Designing a minibinder against an archaeal ribonuclease H-like protein

The target is the 14.7 kDa ribonuclease H-like protein from Archaea, or possibly one domain of it.

Target sequence: MSIYLYVDGASKGNPGDAAIGLIIKDCNGKVLRKYKEYIGVATNNMAEYIALKKGLEIAAEYGKDITVMMDSRLLVKQMRKEYKVKKAHLREMMRKIEDIIARNNLNVSYIYIPREENADADRLANDAIIEHYNNNRM

Starting minibinder: MRRFRELARRFRRALDNGEVDPELLREFVRALAAEEGDPGFDPNKFFIHDGEDMSDEEAREEARRRGLKFVRFPERLVQ

The two are predicted to dock like this:
Amino acid sequence: MSIYLYVDGASKGNPGDAAIGLIIKDCNGKVLRKYKEYIGVATNNMAEYIALKKGLEIAAEYGKDITVMMDSRLLVKQMRKEYKVKKAHLREMMRKIEDIIARNNLNVSYIYIPREENADADRLANDAIIEHYNNNRM
Amino acid sequence: MRRFRELARRFRRALDNGEVDPELLREFVRALAAEEGDPGFDPNKFFIHDGEDMSDEEAREEARRRGLKFVRFPERLVQ
Repeated sequence: MSIYLYVDGASKGNPGDAAIGLIIKDCNGKVLRKYKEYIGVATNNMAEYIALKKGLEIAAEYGKDITVMMDSRLLVKQMRKEYKVKKAHLREMMRKIEDIIARNNLNVSYIYIPREENADADRLANDAIIEHYNNNRM
Repeated sequence: MRRFRELARRFRRALDNGEVDPELLREFVRALAAEEGDPGFDPNKFFIHDGEDMSDEEAREEARRRGLKFVRFPERLVQ
């Protein structure tokens, strides 16, 4: 079964308070899973990599054929090996992502989508940031 | 000044390692605001670009799209 993984990493500044949001859908558009998590202070690029890594870990529980939908052209091109990754910590994250793909025998493709088409994942990430602020006030 | 330069070196190392301490971020942004005479001190309003993985032009456009103040991290401060 082909599944569709929507991921978004959000940060308030760059770097700033950051979170991830992701949604997993089947080929009919049925939502199988939603996930959000505050991840601390991070750059936007690091948040995007964390969202992708966590998304693939979760999506592997639902199927082997995964189409990843992202609103970061940079990340799509980096995962397609069209752009080099300069920062060492991002290369390490890419290696961890590739290990997840190999370990689970996943077939993964990466597709860019406009931010408007990734609104639900973006909302989840921003909700996690808001929830973090509310919890720390209490 | 010498304290700002040391703070900039610490912040650059944090960016390079991908592990940015919230206190370090606040400290660096406060120092930036003082250096530029900016009355708005909010860590979440800055887009700090270090020249990696994105051109300066792409980074400026991204900051503009997000409504953030663009700051190009000067490499001379950490040399």

Every complex described here is a model, and every binding outcome is a prediction drawn from those models rather than a measurement.

1. What does G18D do in a binder loop where glycine only grazes the target's His89? It is predicted to weaken binding relative to the parent, meaning the best design so far, which here is the starting sequence. The aspartate hydrogen-bonds to target Thr43 and rests against Met46 and His89, but the salt bridge from binder Asp16 to target Lys87 disappears. That loss, or the loss of glycine's backbone freedom, may outweigh the new contacts.

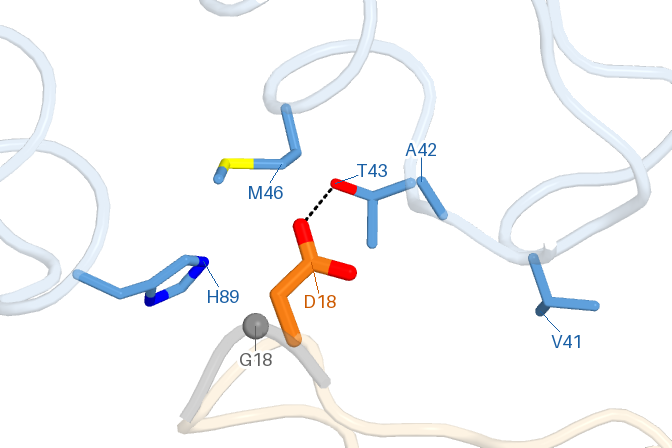
G18D with target Thr43, Met46 and His89, showing the old side chain in gray, the new one in orange and the target's residues in blue. Here and below, any dashes link polar atoms that lie close in one sampled model; the text follows the consensus of the predictions, so the two can differ.

2. How does V20Q fare at a loop position that packs against the target's Pro15 and Val41? The variant ranks worse. Glutamine still touches Val41 and hydrogen-bonds to the target backbone at Ile39 and Val41, while binder Asn44 gains hydrogen bonds to target Asp17. Contact with Pro15 is gone, however, which suggests that covering this nonpolar ring is worth more than the added polar bonds.

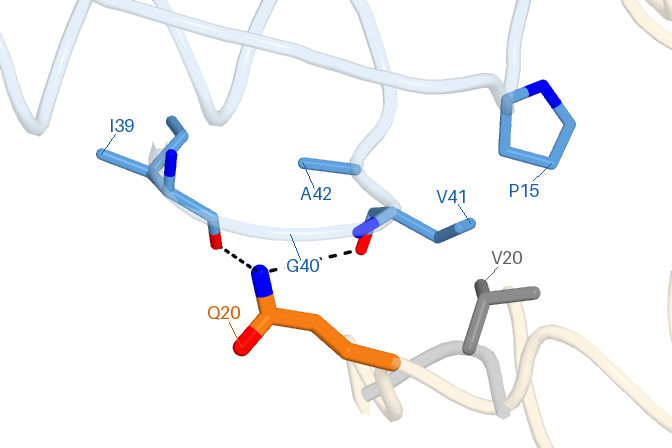
V20Q with target Pro15, Ile39 and Val41.

3. What follows from I48K, in the binder's first strand, where isoleucine makes backbone hydrogen bonds with target Asn14 and leans on Pro15? The predicted effect is strongly negative, and the model can no longer place the binder with confidence. A plausible reason is that lysine brings a charge to a spot suited to a branched hydrocarbon, unsettling the strand that holds Asn14.

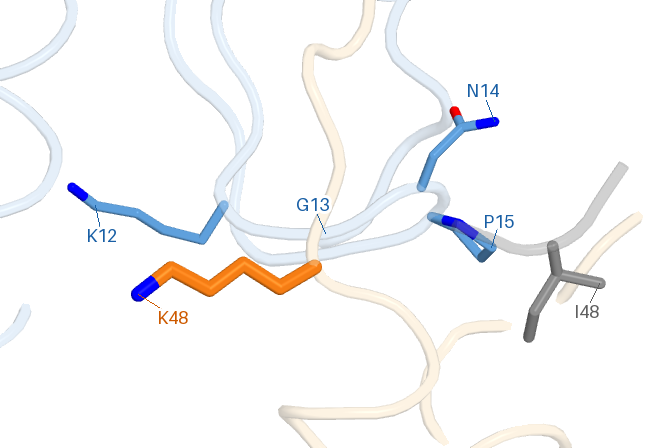
I48K overlaid on the parent's pose, with target Lys12, Gly13, Asn14 and Pro15.

4. What is the effect of F11V in the binder's first helix, where phenylalanine lies against target Pro15? It is predicted to impair binding. Valine makes no lasting contact with the target, and binder Asp53 loses its hydrogen bond to the backbone of target Lys86, although binder Asn44 picks up bonds to target Asp17. Aromatic rings pack well on proline, and valine is probably too short to do the same job.

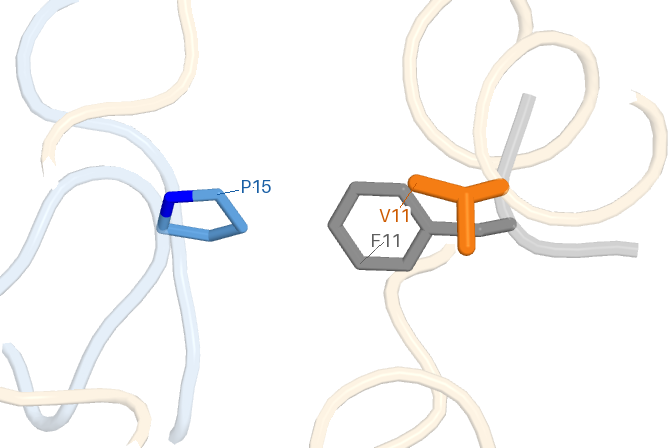
F11V with target Pro15.

5. How does the binder respond to F46H, at a strand residue that meets the target through a backbone-to-backbone hydrogen bond with Asn14? This variant ranks far worse and yields no reliable bound arrangement. Since the parent's contact uses only the backbone, it does not explain the result. The side chain may support the binder's own fold, a role for which histidine could be too polar.

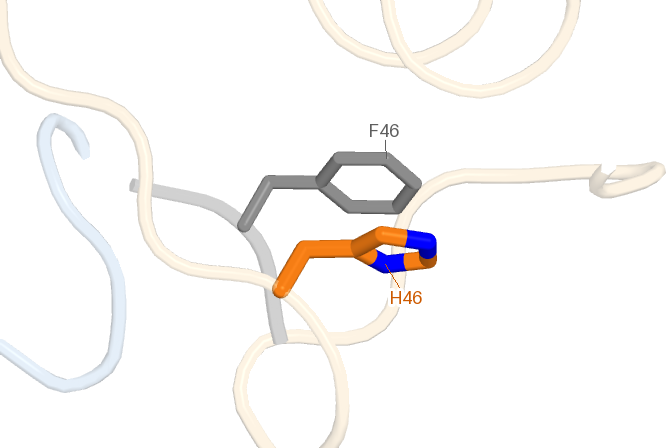
A close-up of F46H overlaid on the parent's pose, with no target residue near enough to draw.

6. And what about F46R, at the same phenylalanine whose backbone pairs with target Asn14? It is predicted to diminish binding greatly, again leaving the binder's placement uncertain. Arginine is charged and histidine is polar, so both results would make sense if this side chain needs to be hydrophobic to keep the strand in position.

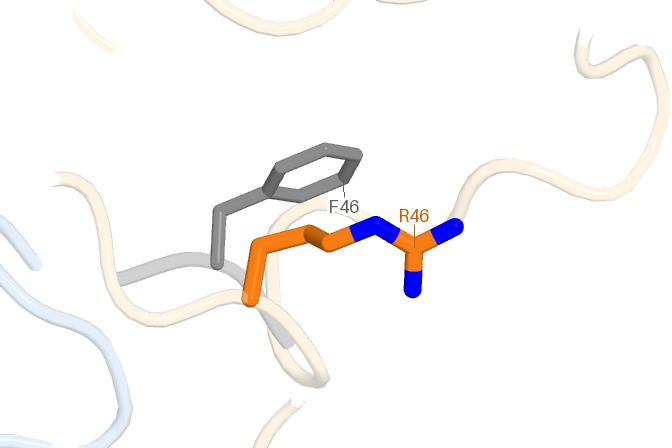
A close-up of F46R overlaid on the parent's pose, with no target residue within drawing range.

7. What comes of L15N, which replaces a first-helix leucine that packs on target Pro15? Binding is predicted to weaken sharply, and no trustworthy complex emerges. Leucine is one of several nonpolar binder residues gathered around the proline. A shorter, polar asparagine likely opens a gap in that cluster, and it is also less favorable in a helix.

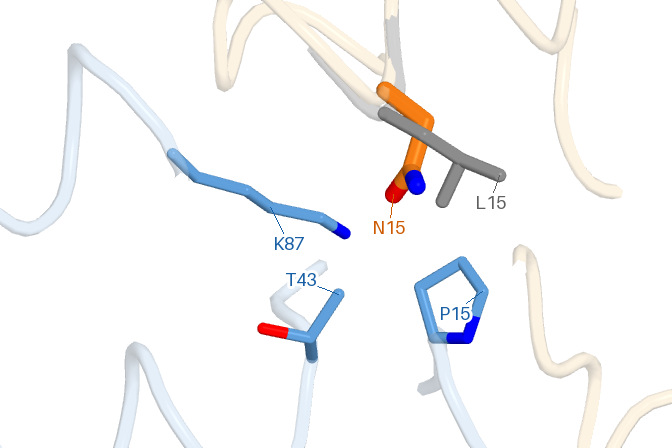
L15N with target Pro15, Thr43 and Lys87.

8. Does E36Y matter, in the binder's second helix, where glutamate has no consistent contact with the target? The predicted effect is neutral, and the parent is retained. Tyrosine finds no stable contact either. The position appears to lie outside the interface, so exchanging a charge for a ring changes little.

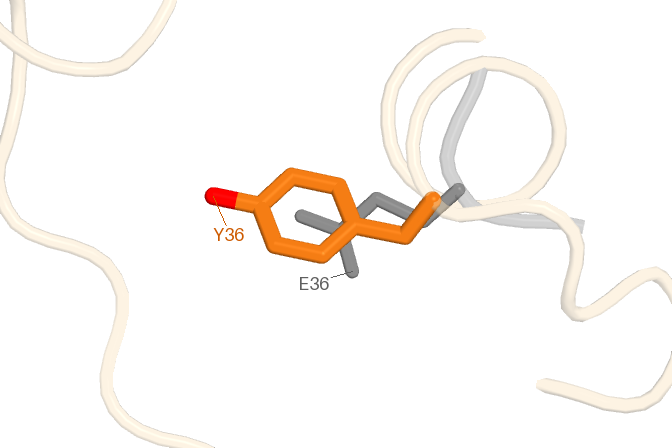
A close-up of E36Y, with no target residue near enough to draw.

9. What happens with I48V, at the isoleucine that bonds to target Asn14 through its backbone and touches Pro15? The variant ranks worse, though the drop is smaller than with lysine. Valine preserves the hydrogen bonds to Asn14 but no longer reaches Pro15, and binder Arg66 loses a hydrogen bond to target Ser11. Taken together, the two substitutions suggest that this position needs both hydrophobic character and enough length to meet the proline.

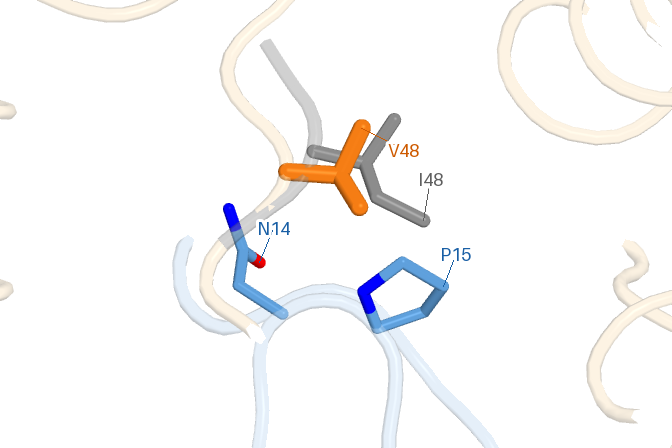
I48V with target Asn14 and Pro15.

10. Where does F47Y lead, at a strand position whose ring packs against target Asn14? It is predicted to improve binding, so this variant becomes the parent. Tyrosine keeps the packing on Asn14, and binder Glu52 gains a salt bridge with target Lys87. The hydroxyl shows no hydrogen bond of its own to the target, so the benefit may be indirect, perhaps a small adjustment of the strand and the loop after it.

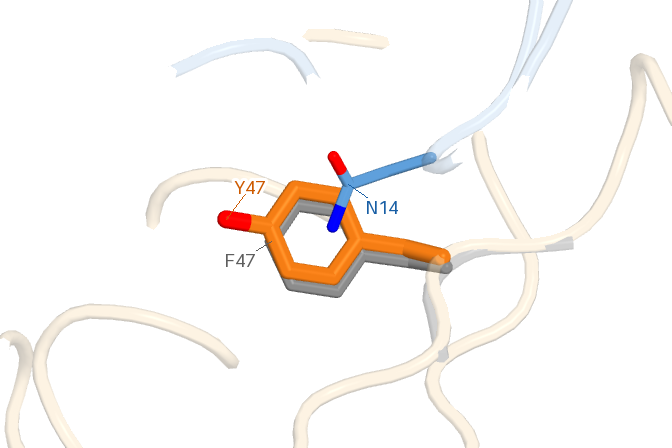
F47Y with target Asn14.

11. How does L68Y play out in a binder loop where leucine just brushes target Lys12 and Gly13? Predicted binding is essentially unchanged, and the substitution is not kept. Tyrosine packs on Gly13 and hydrogen-bonds to the target backbone at Ser11 and Gly13, while binder Asn44 gains a backbone bond to Gly13. In exchange, binder Arg66 lets go of Ser11, and the salt bridge from binder Glu52 to target Lys87 is lost. The gains and losses seem to cancel.

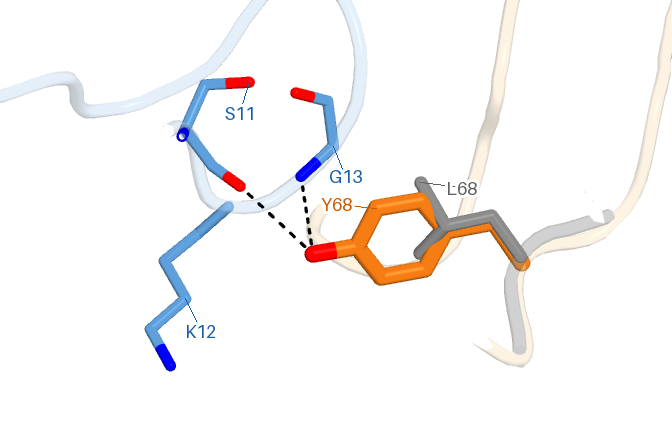
L68Y with target Ser11, Lys12 and Gly13.

12. What does N17L bring to the binder's first helix, where asparagine makes only glancing contact with target His89? The predicted effect is negative. Leucine touches His89 just as lightly, so the contacts offer no explanation. Asparagine often suits the end of a helix, and leucine may give up that advantage without finding a surface to bury itself against.

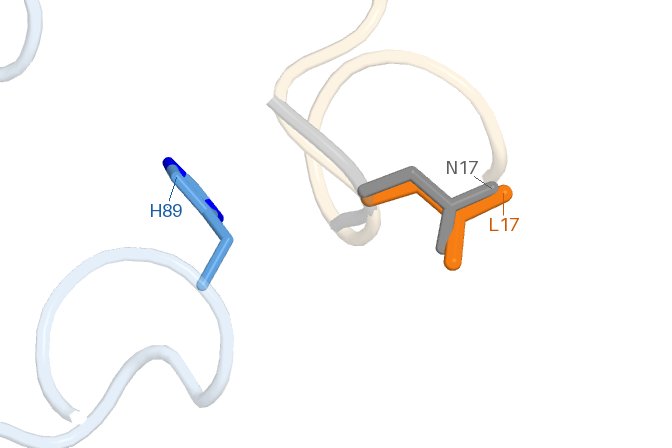
N17L with target His89.

13. What results from D53K, a charge reversal at a loop aspartate that packs on target Lys86 and hydrogen-bonds to the backbone of Lys86 and Lys87? It is predicted to impair binding. The lysine turns to other target residues, packing on Asn45 and Leu74 and forming a salt bridge with Glu48, and binder Asn44 gains bonds to target Asp17. Meanwhile, binder Asp16 loses its salt bridge to target Lys87, binder Arg65 its packing on target Arg115, and binder Arg66 a hydrogen bond to target Ser11. The new charge pair apparently cannot repay the loosened hold on the target's lysine loop.

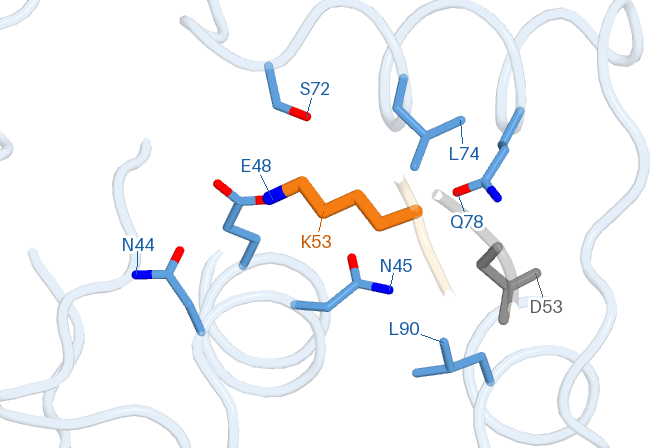
D53K with target Asn45, Glu48 and Leu74.

14. What is the outcome of L25W in the binder's second helix, where leucine rests on target Pro15? The substitution is predicted to strengthen binding and joins F47Y in the new parent. Tryptophan spreads across target Pro15, Gly16 and Val41 and hydrogen-bonds to the Pro15 backbone. Binder Asn44 gains bonds to target Gly13 and Asp17, while binder Asp53 loses its bond to the backbone of target Lys87. Similar Asn44 bonds appear in variants that bring no gain, so the likelier cause is the indole itself, which widens the nonpolar contact and offers an NH to a backbone carbonyl.

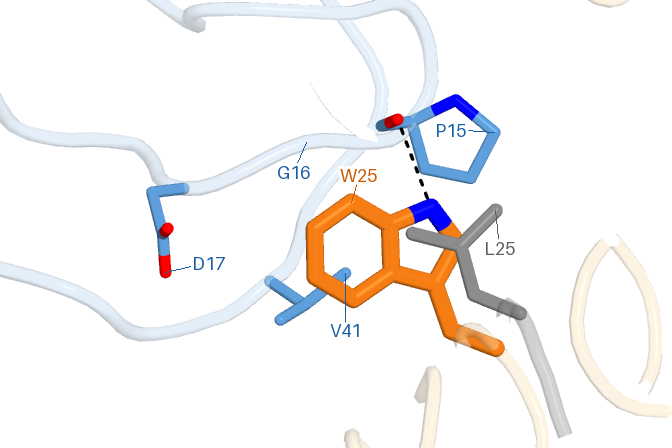
L25W with target Pro15, Gly16, Asp17 and Val41.

15. How does F46V compare with the parent, whose phenylalanine pairs with target Asn14 through the backbone? It ranks about the same, and phenylalanine stays. Valine maintains the backbone hydrogen bond. The parent has changed since histidine and arginine were tried, but the contrast suggests that this position needs a nonpolar, strand-friendly residue and can do without a ring.

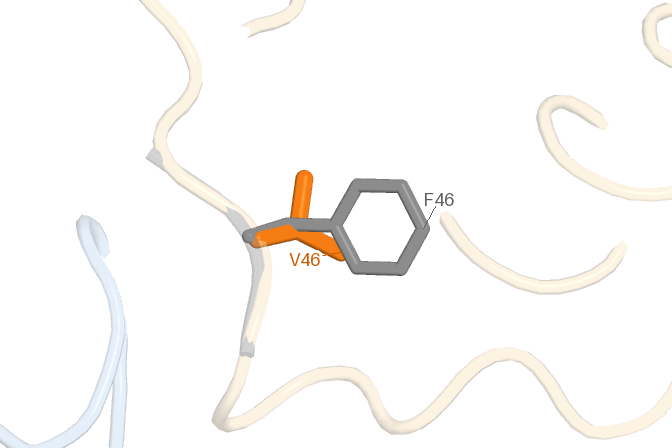
A close-up of F46V, with no target residue close enough to draw.

16. What does L68F do at the loop leucine that skims target Lys12 and Gly13? It is predicted to diminish binding. Phenylalanine packs on both residues, and binder Asp53 gains contacts with target Lys87. However, binder Asn44 stops packing on target Asp17, and binder Arg66 comes close to the like charge of target Arg115. A ring here seems to displace neighboring contacts, and phenylalanine lacks the hydroxyl that may have let tyrosine compensate.

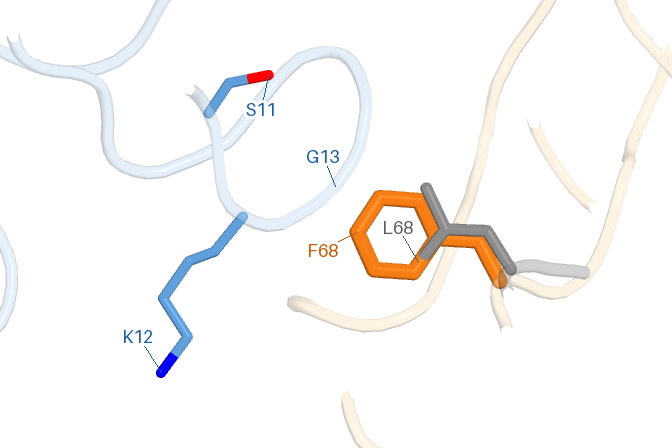
L68F with target Ser11, Lys12 and Gly13.

17. What is the consequence of E52D, which shortens a binder loop glutamate that lies against target Lys87? The variant ranks worse and is set aside. Aspartate still packs on Lys87, forms a salt bridge with it and adds a backbone hydrogen bond to target Lys86. These contacts look favorable and do not account for the result, though the shorter side chain might strain the loop in making them.

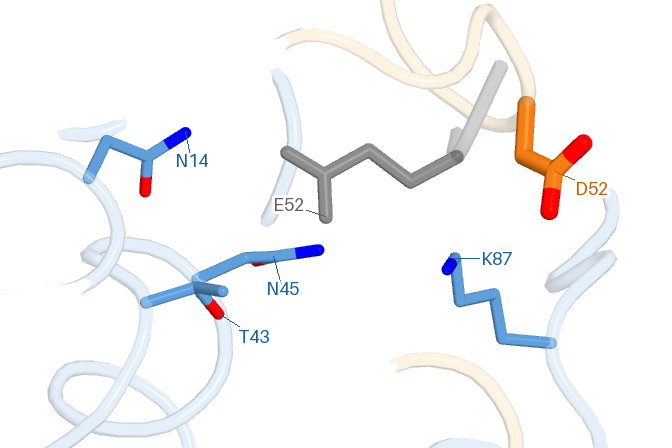
E52D with target Asn14, Thr43, Asn45 and Lys87.

The best design overall carries F47Y and L25W. It ranks far better than the starting minibinder, and its interface is predicted with confidence.

Final sequence: MRRFRELARRFRRALDNGEVDPELWREFVRALAAEEGDPGFDPNKFYIHDGEDMSDEEAREEARRRGLKFVRFPERLVQ

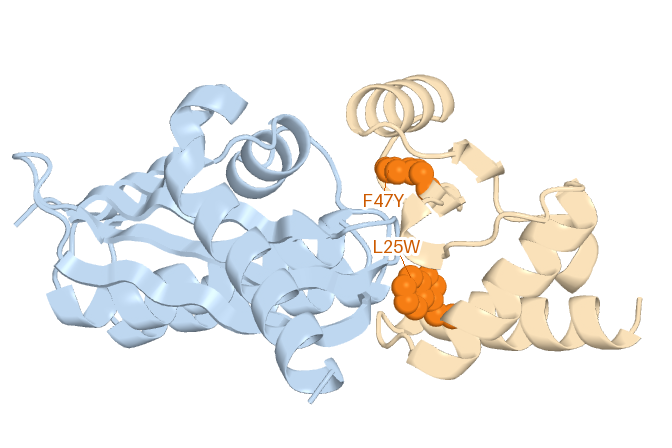
The whole final complex, with the target in pale blue, the binder in pale orange and the side chains that differ from the start as orange spheres.

The predictions favor, above all, a close nonpolar fit around the target's Pro15 and nearby Val41. Binder Phe11, Leu15, Val20, Trp25 and Ile48 surround the proline, with Pro22 adding contact to Val41. The smaller or more polar replacements tried in this cluster all rank worse, whereas position 25 rewards a large ring that can also donate a hydrogen bond.

The models also favor a binder strand whose backbone pairs with target Asn14 at positions 46 and 48. Position 46 takes phenylalanine or valine, position 47 prefers tyrosine to phenylalanine, and position 48 does best with isoleucine among the residues tried. Around the target's Lys86 and Lys87, the favored binder is acidic: Asp16 and Asp50 form salt bridges with Lys87, Glu52 is preferred to aspartate, and Asp53 to lysine.

The changes to avoid, according to these predictions, are polar or charged side chains at binder positions 15, 46 and 48, and the substitutions tried at Asn17 and Gly18. Rings at positions 36 and 68 offer no predicted gain, and extra hydrogen bonds or salt bridges are a poor trade when they cost the packing on target Pro15 or the hold on target Lys87.